# A minibinder against a TnsA endonuclease domain protein: review of the interface

The surface covered by this 92-residue minibinder has several distinct parts: strands bearing lysine, arginine and tyrosine, a helical patch where hydrophobic side chains lie among basic ones, and a group of loops with mixed charge. It belongs to the TnsA endonuclease N-terminal domain-containing protein from Psychrobacter. The binder meets it with strands, two helices and their connecting loops.

Target sequence: MITNKPTILNDNSPARIIPRNHRNLTGFIHGNNDGLYSGFESSLERDALILIEFNTSIVKYISQPRSFNYFYDKKDRKYTPDIFIEYYNGKKLYIEVKYREDIRKDWEVLKPKFKAAITELSDEKNTRFKIWSEKEIRTPLLKNATFLLPYRHRSFEQYQLEMLKKVISRFHETTPEDVIRICSSNLETRAEFLNTLWYALSNQIIKADLTRPLTMKLPIWM

Starting binder: MKKRKKVILKLVEGKDGDREVEARIYDLDNPKAKPFIYRVDIETQESHSDQDLEDVIMLASGRGDNDILSLVISFLRHIRGGKPREIEIEVE

Every structure and outcome here comes from a computed prediction of the interface, and no affinity is measured. Each variant is made from the running best, initially the starting binder, and compared with it.

## The second helix and the target's loops

Asn66Asp, in the binder's second helix, is predicted to bind more weakly. The asparagine rests against target Thr139 and Thr211 and hydrogen-bonds to the Thr211 backbone. The variant has no reliably modelled position, so the cause must be inferred: aspartate has a similar shape, but it adds a charge and cannot donate a hydrogen bond. Asn66 stays.

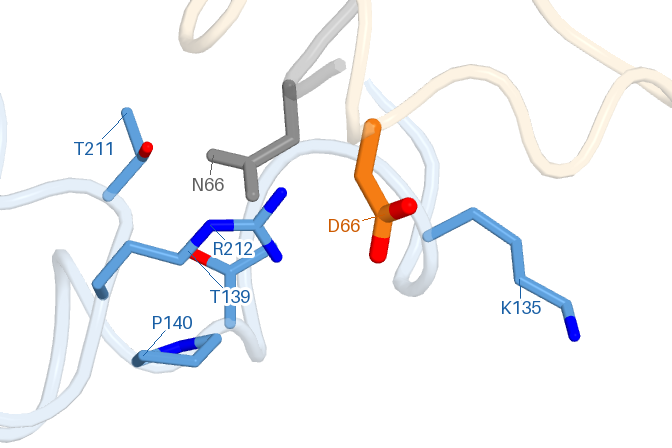
Asn66Asp near target Thr139, Thr211 and Arg212, with the old side chain in gray, the new one in orange and target residues in blue. Only one of the repeated predictions is pictured each time, with dashes for its possible hydrogen bonds; the description keeps to bonds found in a majority of the models.

One turn along, Ser70Asp gives a binder predicted to bind much more weakly. Serine hydrogen-bonds to target Asp209 and Arg212, whereas the aspartate variant cannot be placed with confidence. Although an acid might pair with Arg212, it would also sit beside Asp209, and that repulsion probably makes a small neutral hydroxyl the better fit.

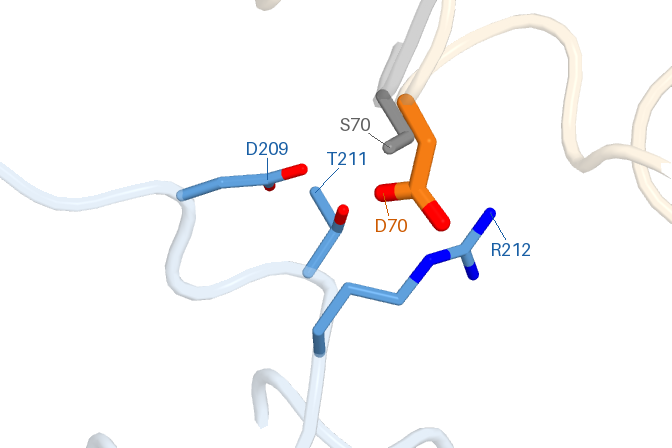
Ser70Asp laid onto the earlier design's pose, beside target Asp209, Thr211 and Arg212.

## The strands facing target Lys91, Arg128 and Lys130

With Asp41Gly, in the third strand, the binder is predicted to bind far more weakly. Asp41 lies against target Lys91 and forms a salt bridge with it, as do binder Asp16 and Glu20. Glycine removes the side chain and may also loosen the strand. No dependable complex emerges.

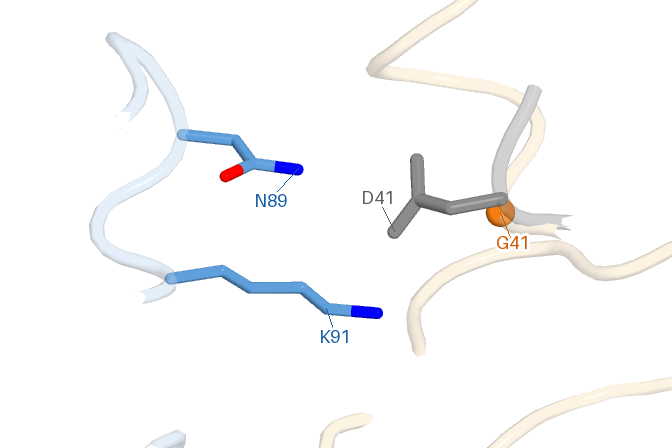
Asp41Gly superimposed on the earlier design's pose, with target Asn89 and Lys91.

Asp41Thr is also predicted to bind much more weakly. Threonine generally suits a strand, but it has no charge to offer target Lys91, and this variant's placement is uncertain too. Backbone flexibility alone therefore seems unlikely to explain the glycine result.

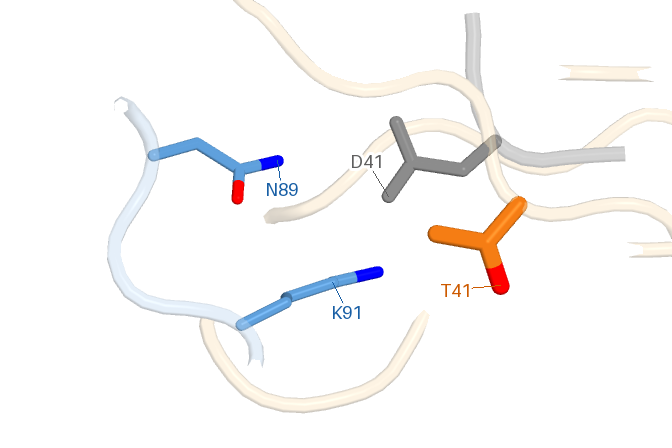
Asp41Thr set on the earlier design's pose, next to target Asn89 and Lys91.

Asp41Glu likewise leaves the binder predicted to bind far more weakly. Glutamate keeps the charge that pairs with target Lys91, yet yields no trustworthy arrangement. Taken together, the changes at this position suggest that it needs a carboxylate at the shorter reach of aspartate. Asp41 is retained.

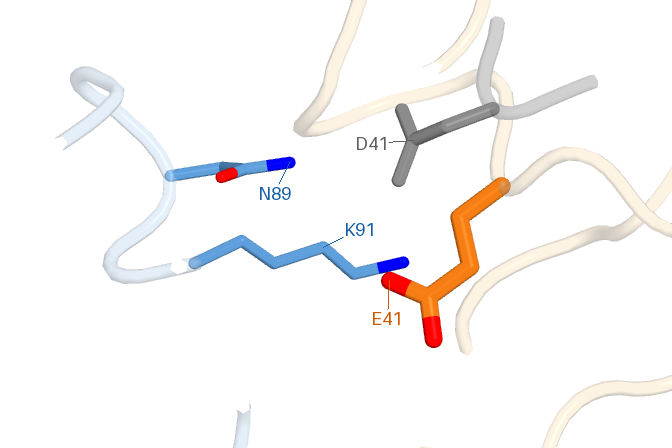
Asp41Glu overlaid on the earlier design's pose, with target Asn89 and Lys91.

In the fourth strand, His48Asp is predicted to bind much more weakly. The histidine lies against target Arg128 and hydrogen-bonds to it, while the variant has no well-defined docking. Aspartate might seem a natural partner for arginine, but the ring's surface and hydrogen-bond geometry apparently matter more here than opposite charge.

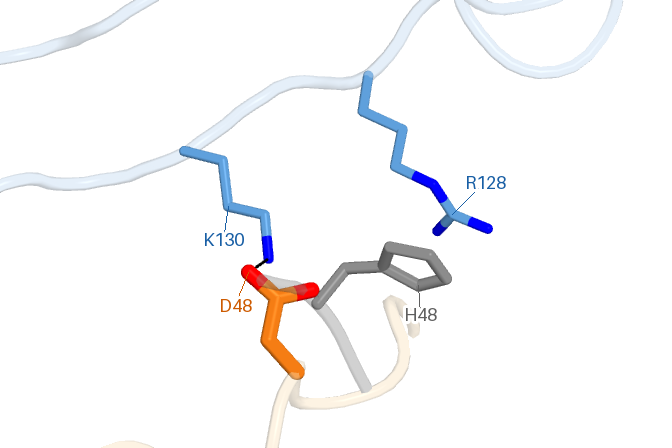
His48Asp beside target Arg128 and Lys130.

Next door, Ser47Val is predicted to bind far more tightly and becomes the running best. Serine hydrogen-bonds to target Lys130 through both its side chain and its backbone, and valine keeps only the backbone bond. Elsewhere, binder Asp65 comes against target Glu136, and binder Glu46 loses contact with target Leu93.

These contacts do not explain so large a gain. One plausible reason is that valine, a beta-branched residue that favors strands, holds the backbone in the shape needed to pair with the target.

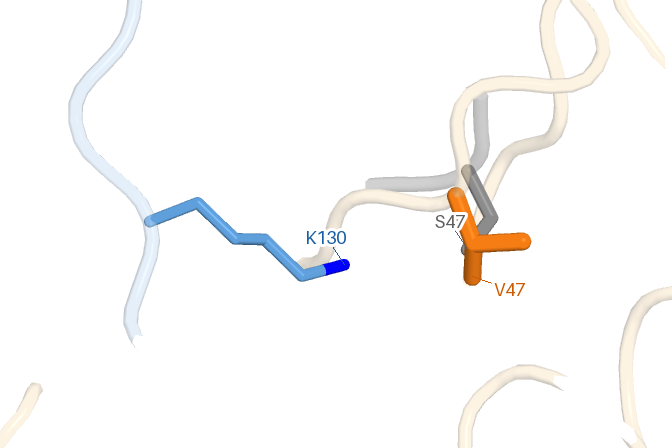
Ser47Val next to target Lys130.

## Helix faces and the third strand

With Val47 now in place, Ile73Lys in the second helix leaves predicted binding about the same and is not kept. Isoleucine touches target Asp209 and Trp221, while lysine touches Asp209 and Thr211 without forming a salt bridge. Binder Arg63 also gains a backbone hydrogen bond to target Arg100. The lost tryptophan contact seems either dispensable or offset by the new ones.

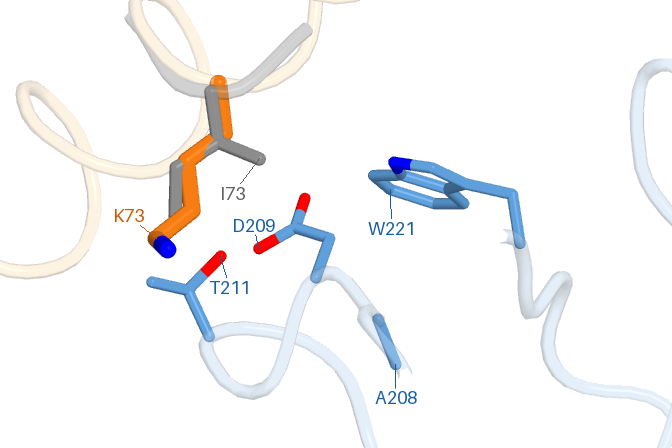
Ile73Lys among target Ala208, Asp209, Thr211 and Trp221.

Ile57Tyr, in the first helix, is predicted to bind much more weakly. In the running best, the isoleucine nestles against target Ile103 and Trp107, in the hydrophobic part of the helical patch. The tyrosine variant finds no convincing fit, possibly because its long ring and polar tip cannot be accommodated where a compact aliphatic group sits.

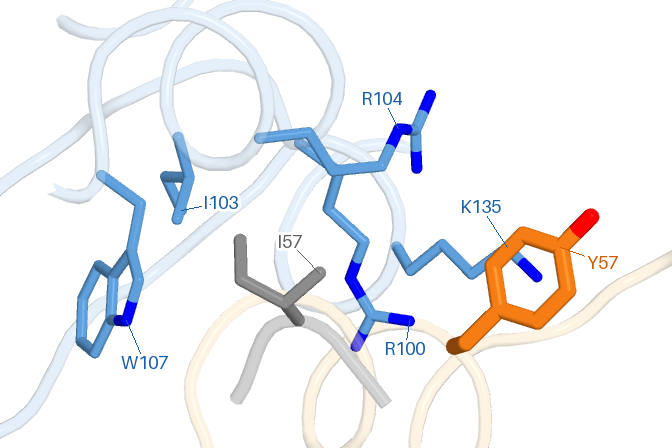
Ile57Tyr laid onto the earlier design's pose, near target Arg100, Ile103, Arg104 and Trp107.

Asp41Gly, this time made alongside Val47, is again predicted to bind far more weakly. The side chain that bridges to target Lys91 is gone, and the binder's position is once more unresolved. Whatever valine contributes in the neighboring strand, it does not appear to make Asp41 expendable.

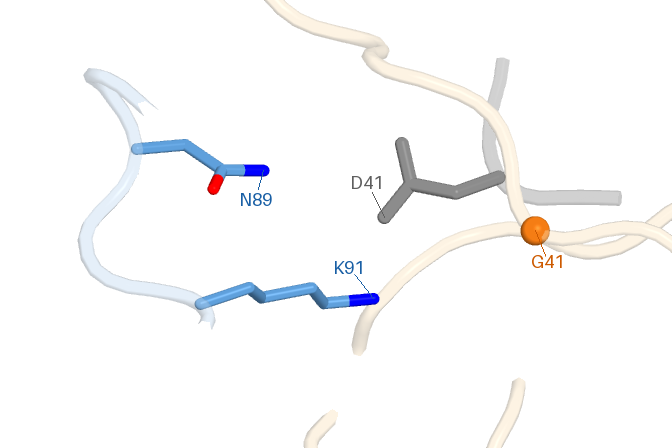
Asp41Gly in the Val47 binder, superimposed on the earlier design's pose with target Asn89 and Lys91.

## The binder's loops and the end of the first helix

The loop change Arg63Val is predicted to bind more tightly, and it joins Val47 in the running best. Arginine only grazes target Arg100, and valine makes no lasting contact with the target. Binder Ile57 gains a backbone hydrogen bond to Arg100 as binder Ala60 loses its own, and binder Asp18 no longer rests on target Lys91. The benefit is probably indirect: removing a positive charge near a basic patch may let the adjoining backbone settle more favorably.

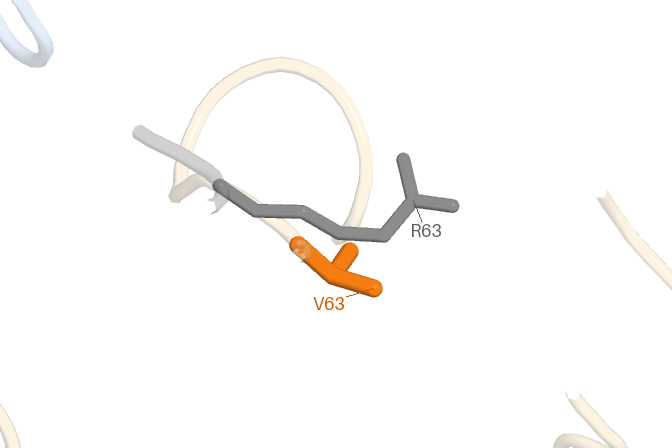
Arg63Val, with no target residue close enough to be drawn.

With Thr44Phe, in the loop between the third and fourth strands, the binder is predicted to bind much more weakly. Threonine sits against target Tyr87 and makes a backbone hydrogen bond to target Asn55. The variant docks differently, with phenylalanine against target Arg100, Ile103 and Ile131. Those contacts belong to another arrangement and cannot be read as additions to the old one. The ring may be too bulky for the original site, and Thr44 stays.

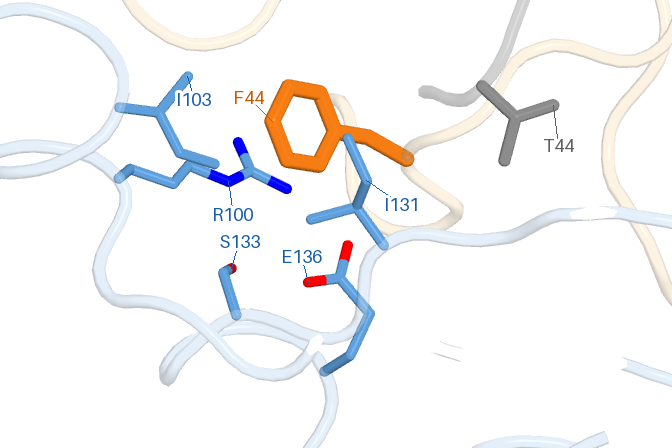
Thr44Phe with the old binder laid onto the new pose, near target Arg100, Ile103 and Ile131.

Leu59Asp, in the loop after the first helix, is predicted to bind more tightly and is carried forward with Val47 and Val63. Leucine makes only glancing contact with target Arg100. Aspartate forms salt bridges with target Arg100, Arg104 and Lys135, so matching this cluster of positive charge is the likely source of the gain.

The binder adjusts elsewhere too. Its Ile57 adds a backbone hydrogen bond to target Arg104, and its Thr44 meets target Ser57. Binder Glu43 trades a backbone bond to Ser57 for contact with target Tyr88, while binder Asp65 stops resting on target Glu136.

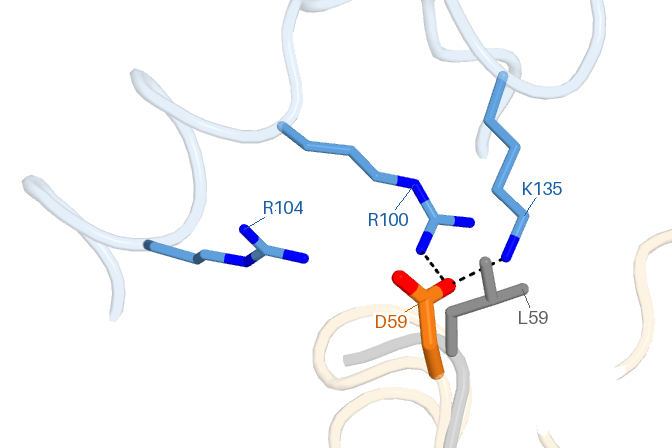
Leu59Asp with target Arg100, Arg104 and Lys135.

Met58Asp, at the end of the first helix, makes little difference to predicted binding and is not adopted. Methionine brushes target Arg104, and aspartate holds no consistent contact. Farther away, binder Glu46 gains a salt bridge to target Lys130 and binder Arg80 a hydrogen bond to the backbone of target Met222, while binder His78 loses its bond to target His172. Being near the basic patch seems insufficient unless the acid is positioned to engage it.

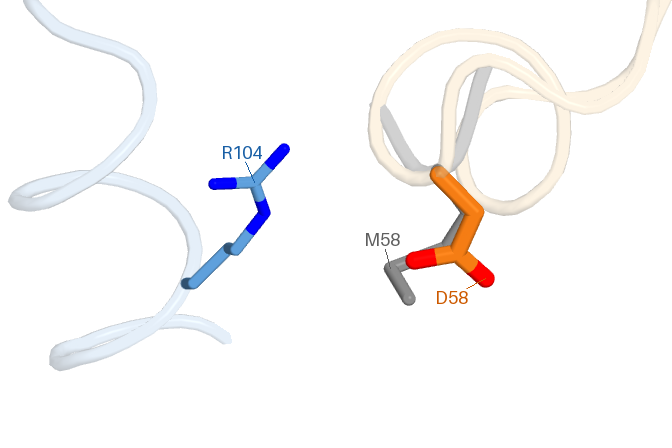
Met58Asp near target Arg104.

## The second helix at target His172, Glu173 and Trp221

Arg77Asn is predicted to bind about as tightly as the running best, which stands. Arginine lies against target His172, Glu173 and Trp221, hydrogen-bonding to the histidine and forming a salt bridge with the glutamate. Asparagine keeps the Trp221 contact, with a backbone hydrogen bond to His172 and a hydrogen bond to Glu173. Binder Arg80 now reaches His172 and Trp221, and binder Glu46 pairs with target Lys130. These additions may offset the lost salt bridge and the loss of binder His78's bond to His172.

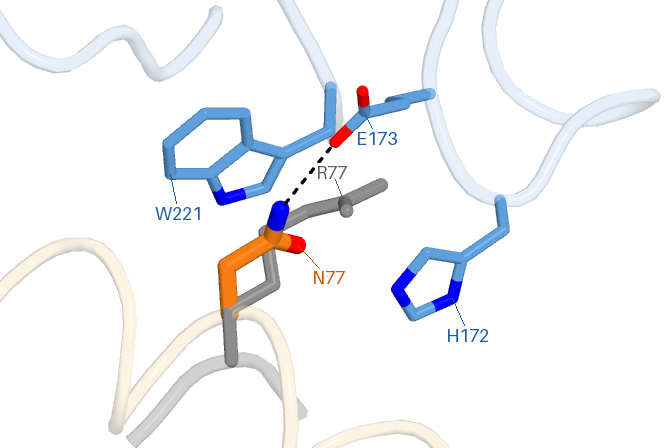
Arg77Asn beside target His172, Glu173 and Trp221.

Predicted binding is also essentially unchanged by Arg77Ser, so arginine remains. Of its contacts, serine preserves only the one with target Trp221, and binder Glu43 loses touch with target Tyr88. Nothing new appears in compensation, which suggests that the arginine's polar network contributes little overall, perhaps because water can satisfy the same groups.

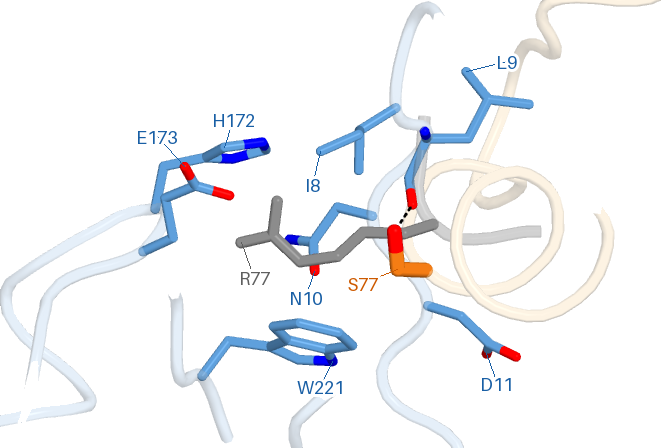
Arg77Ser with target His172, Glu173, Trp221 and the stretch from Ile8 to Asp11.

His78Tyr is predicted to bind neither appreciably more tightly nor more weakly, and is left out. Histidine hydrogen-bonds to target His172, whereas tyrosine has no persistent partner on the target. That bond appears to matter little, in keeping with the tolerance at binder position 77.

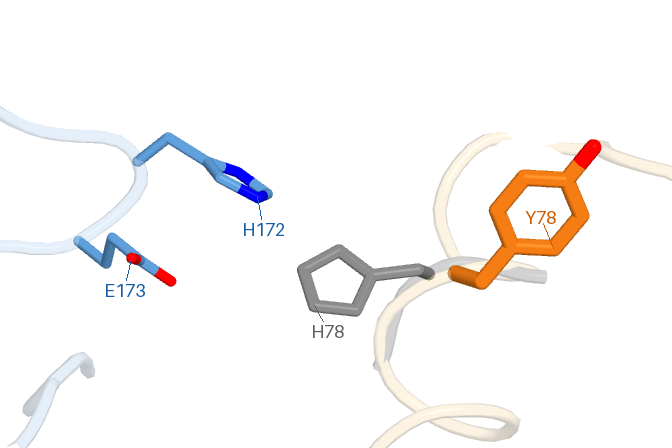
His78Tyr near target His172 and Glu173.

## The whole interface

The best design overall combines Ser47Val, Arg63Val and Leu59Asp. It is predicted to bind far more tightly than the starting binder, and its interface is modelled with confidence.

Final binder: MKKRKKVILKLVEGKDGDREVEARIYDLDNPKAKPFIYRVDIETQEVHSDQDLEDVIMDASGVGDNDILSLVISFLRHIRGGKPREIEIEVE

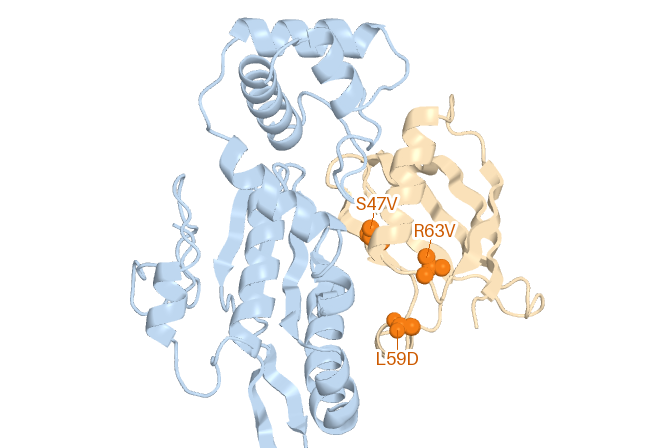
The final complex, with the target in pale blue, the binder in pale orange and the side chains from Ser47Val, Leu59Asp and Arg63Val as orange spheres.

## What this target wants from a binder

Along the target's strands, the predictions favor aspartate at binder position 41 against target Lys91, histidine at 48 against target Arg128, and a strand-forming valine at 47, whose backbone bonds to target Lys130. The intervening loop is better served by threonine at 44 than by a large aromatic ring.

At the helical patch, they favor a compact hydrophobic isoleucine at binder position 57, aspartate at 59 facing target Arg100, Arg104 and Lys135, and uncharged valine over arginine at 63. Binder Leu53 and Glu54 also contact this patch, though no variant tests them.

Against the target's loops, they favor neutral hydrogen-bonding side chains: asparagine at binder position 66 and serine at 70. Positions 58, 73, 77 and 78 tolerate the changes tried without a predicted gain.

The changes to avoid, on these predictions, are bulky aromatics at binder positions 44 and 57, aspartate at 48, 66 or 70, and replacement of Asp41, even by glutamate. Although much of this surface is basic, an added acid is favored only at position 59, where it is modelled to pair directly with the target's positive side chains.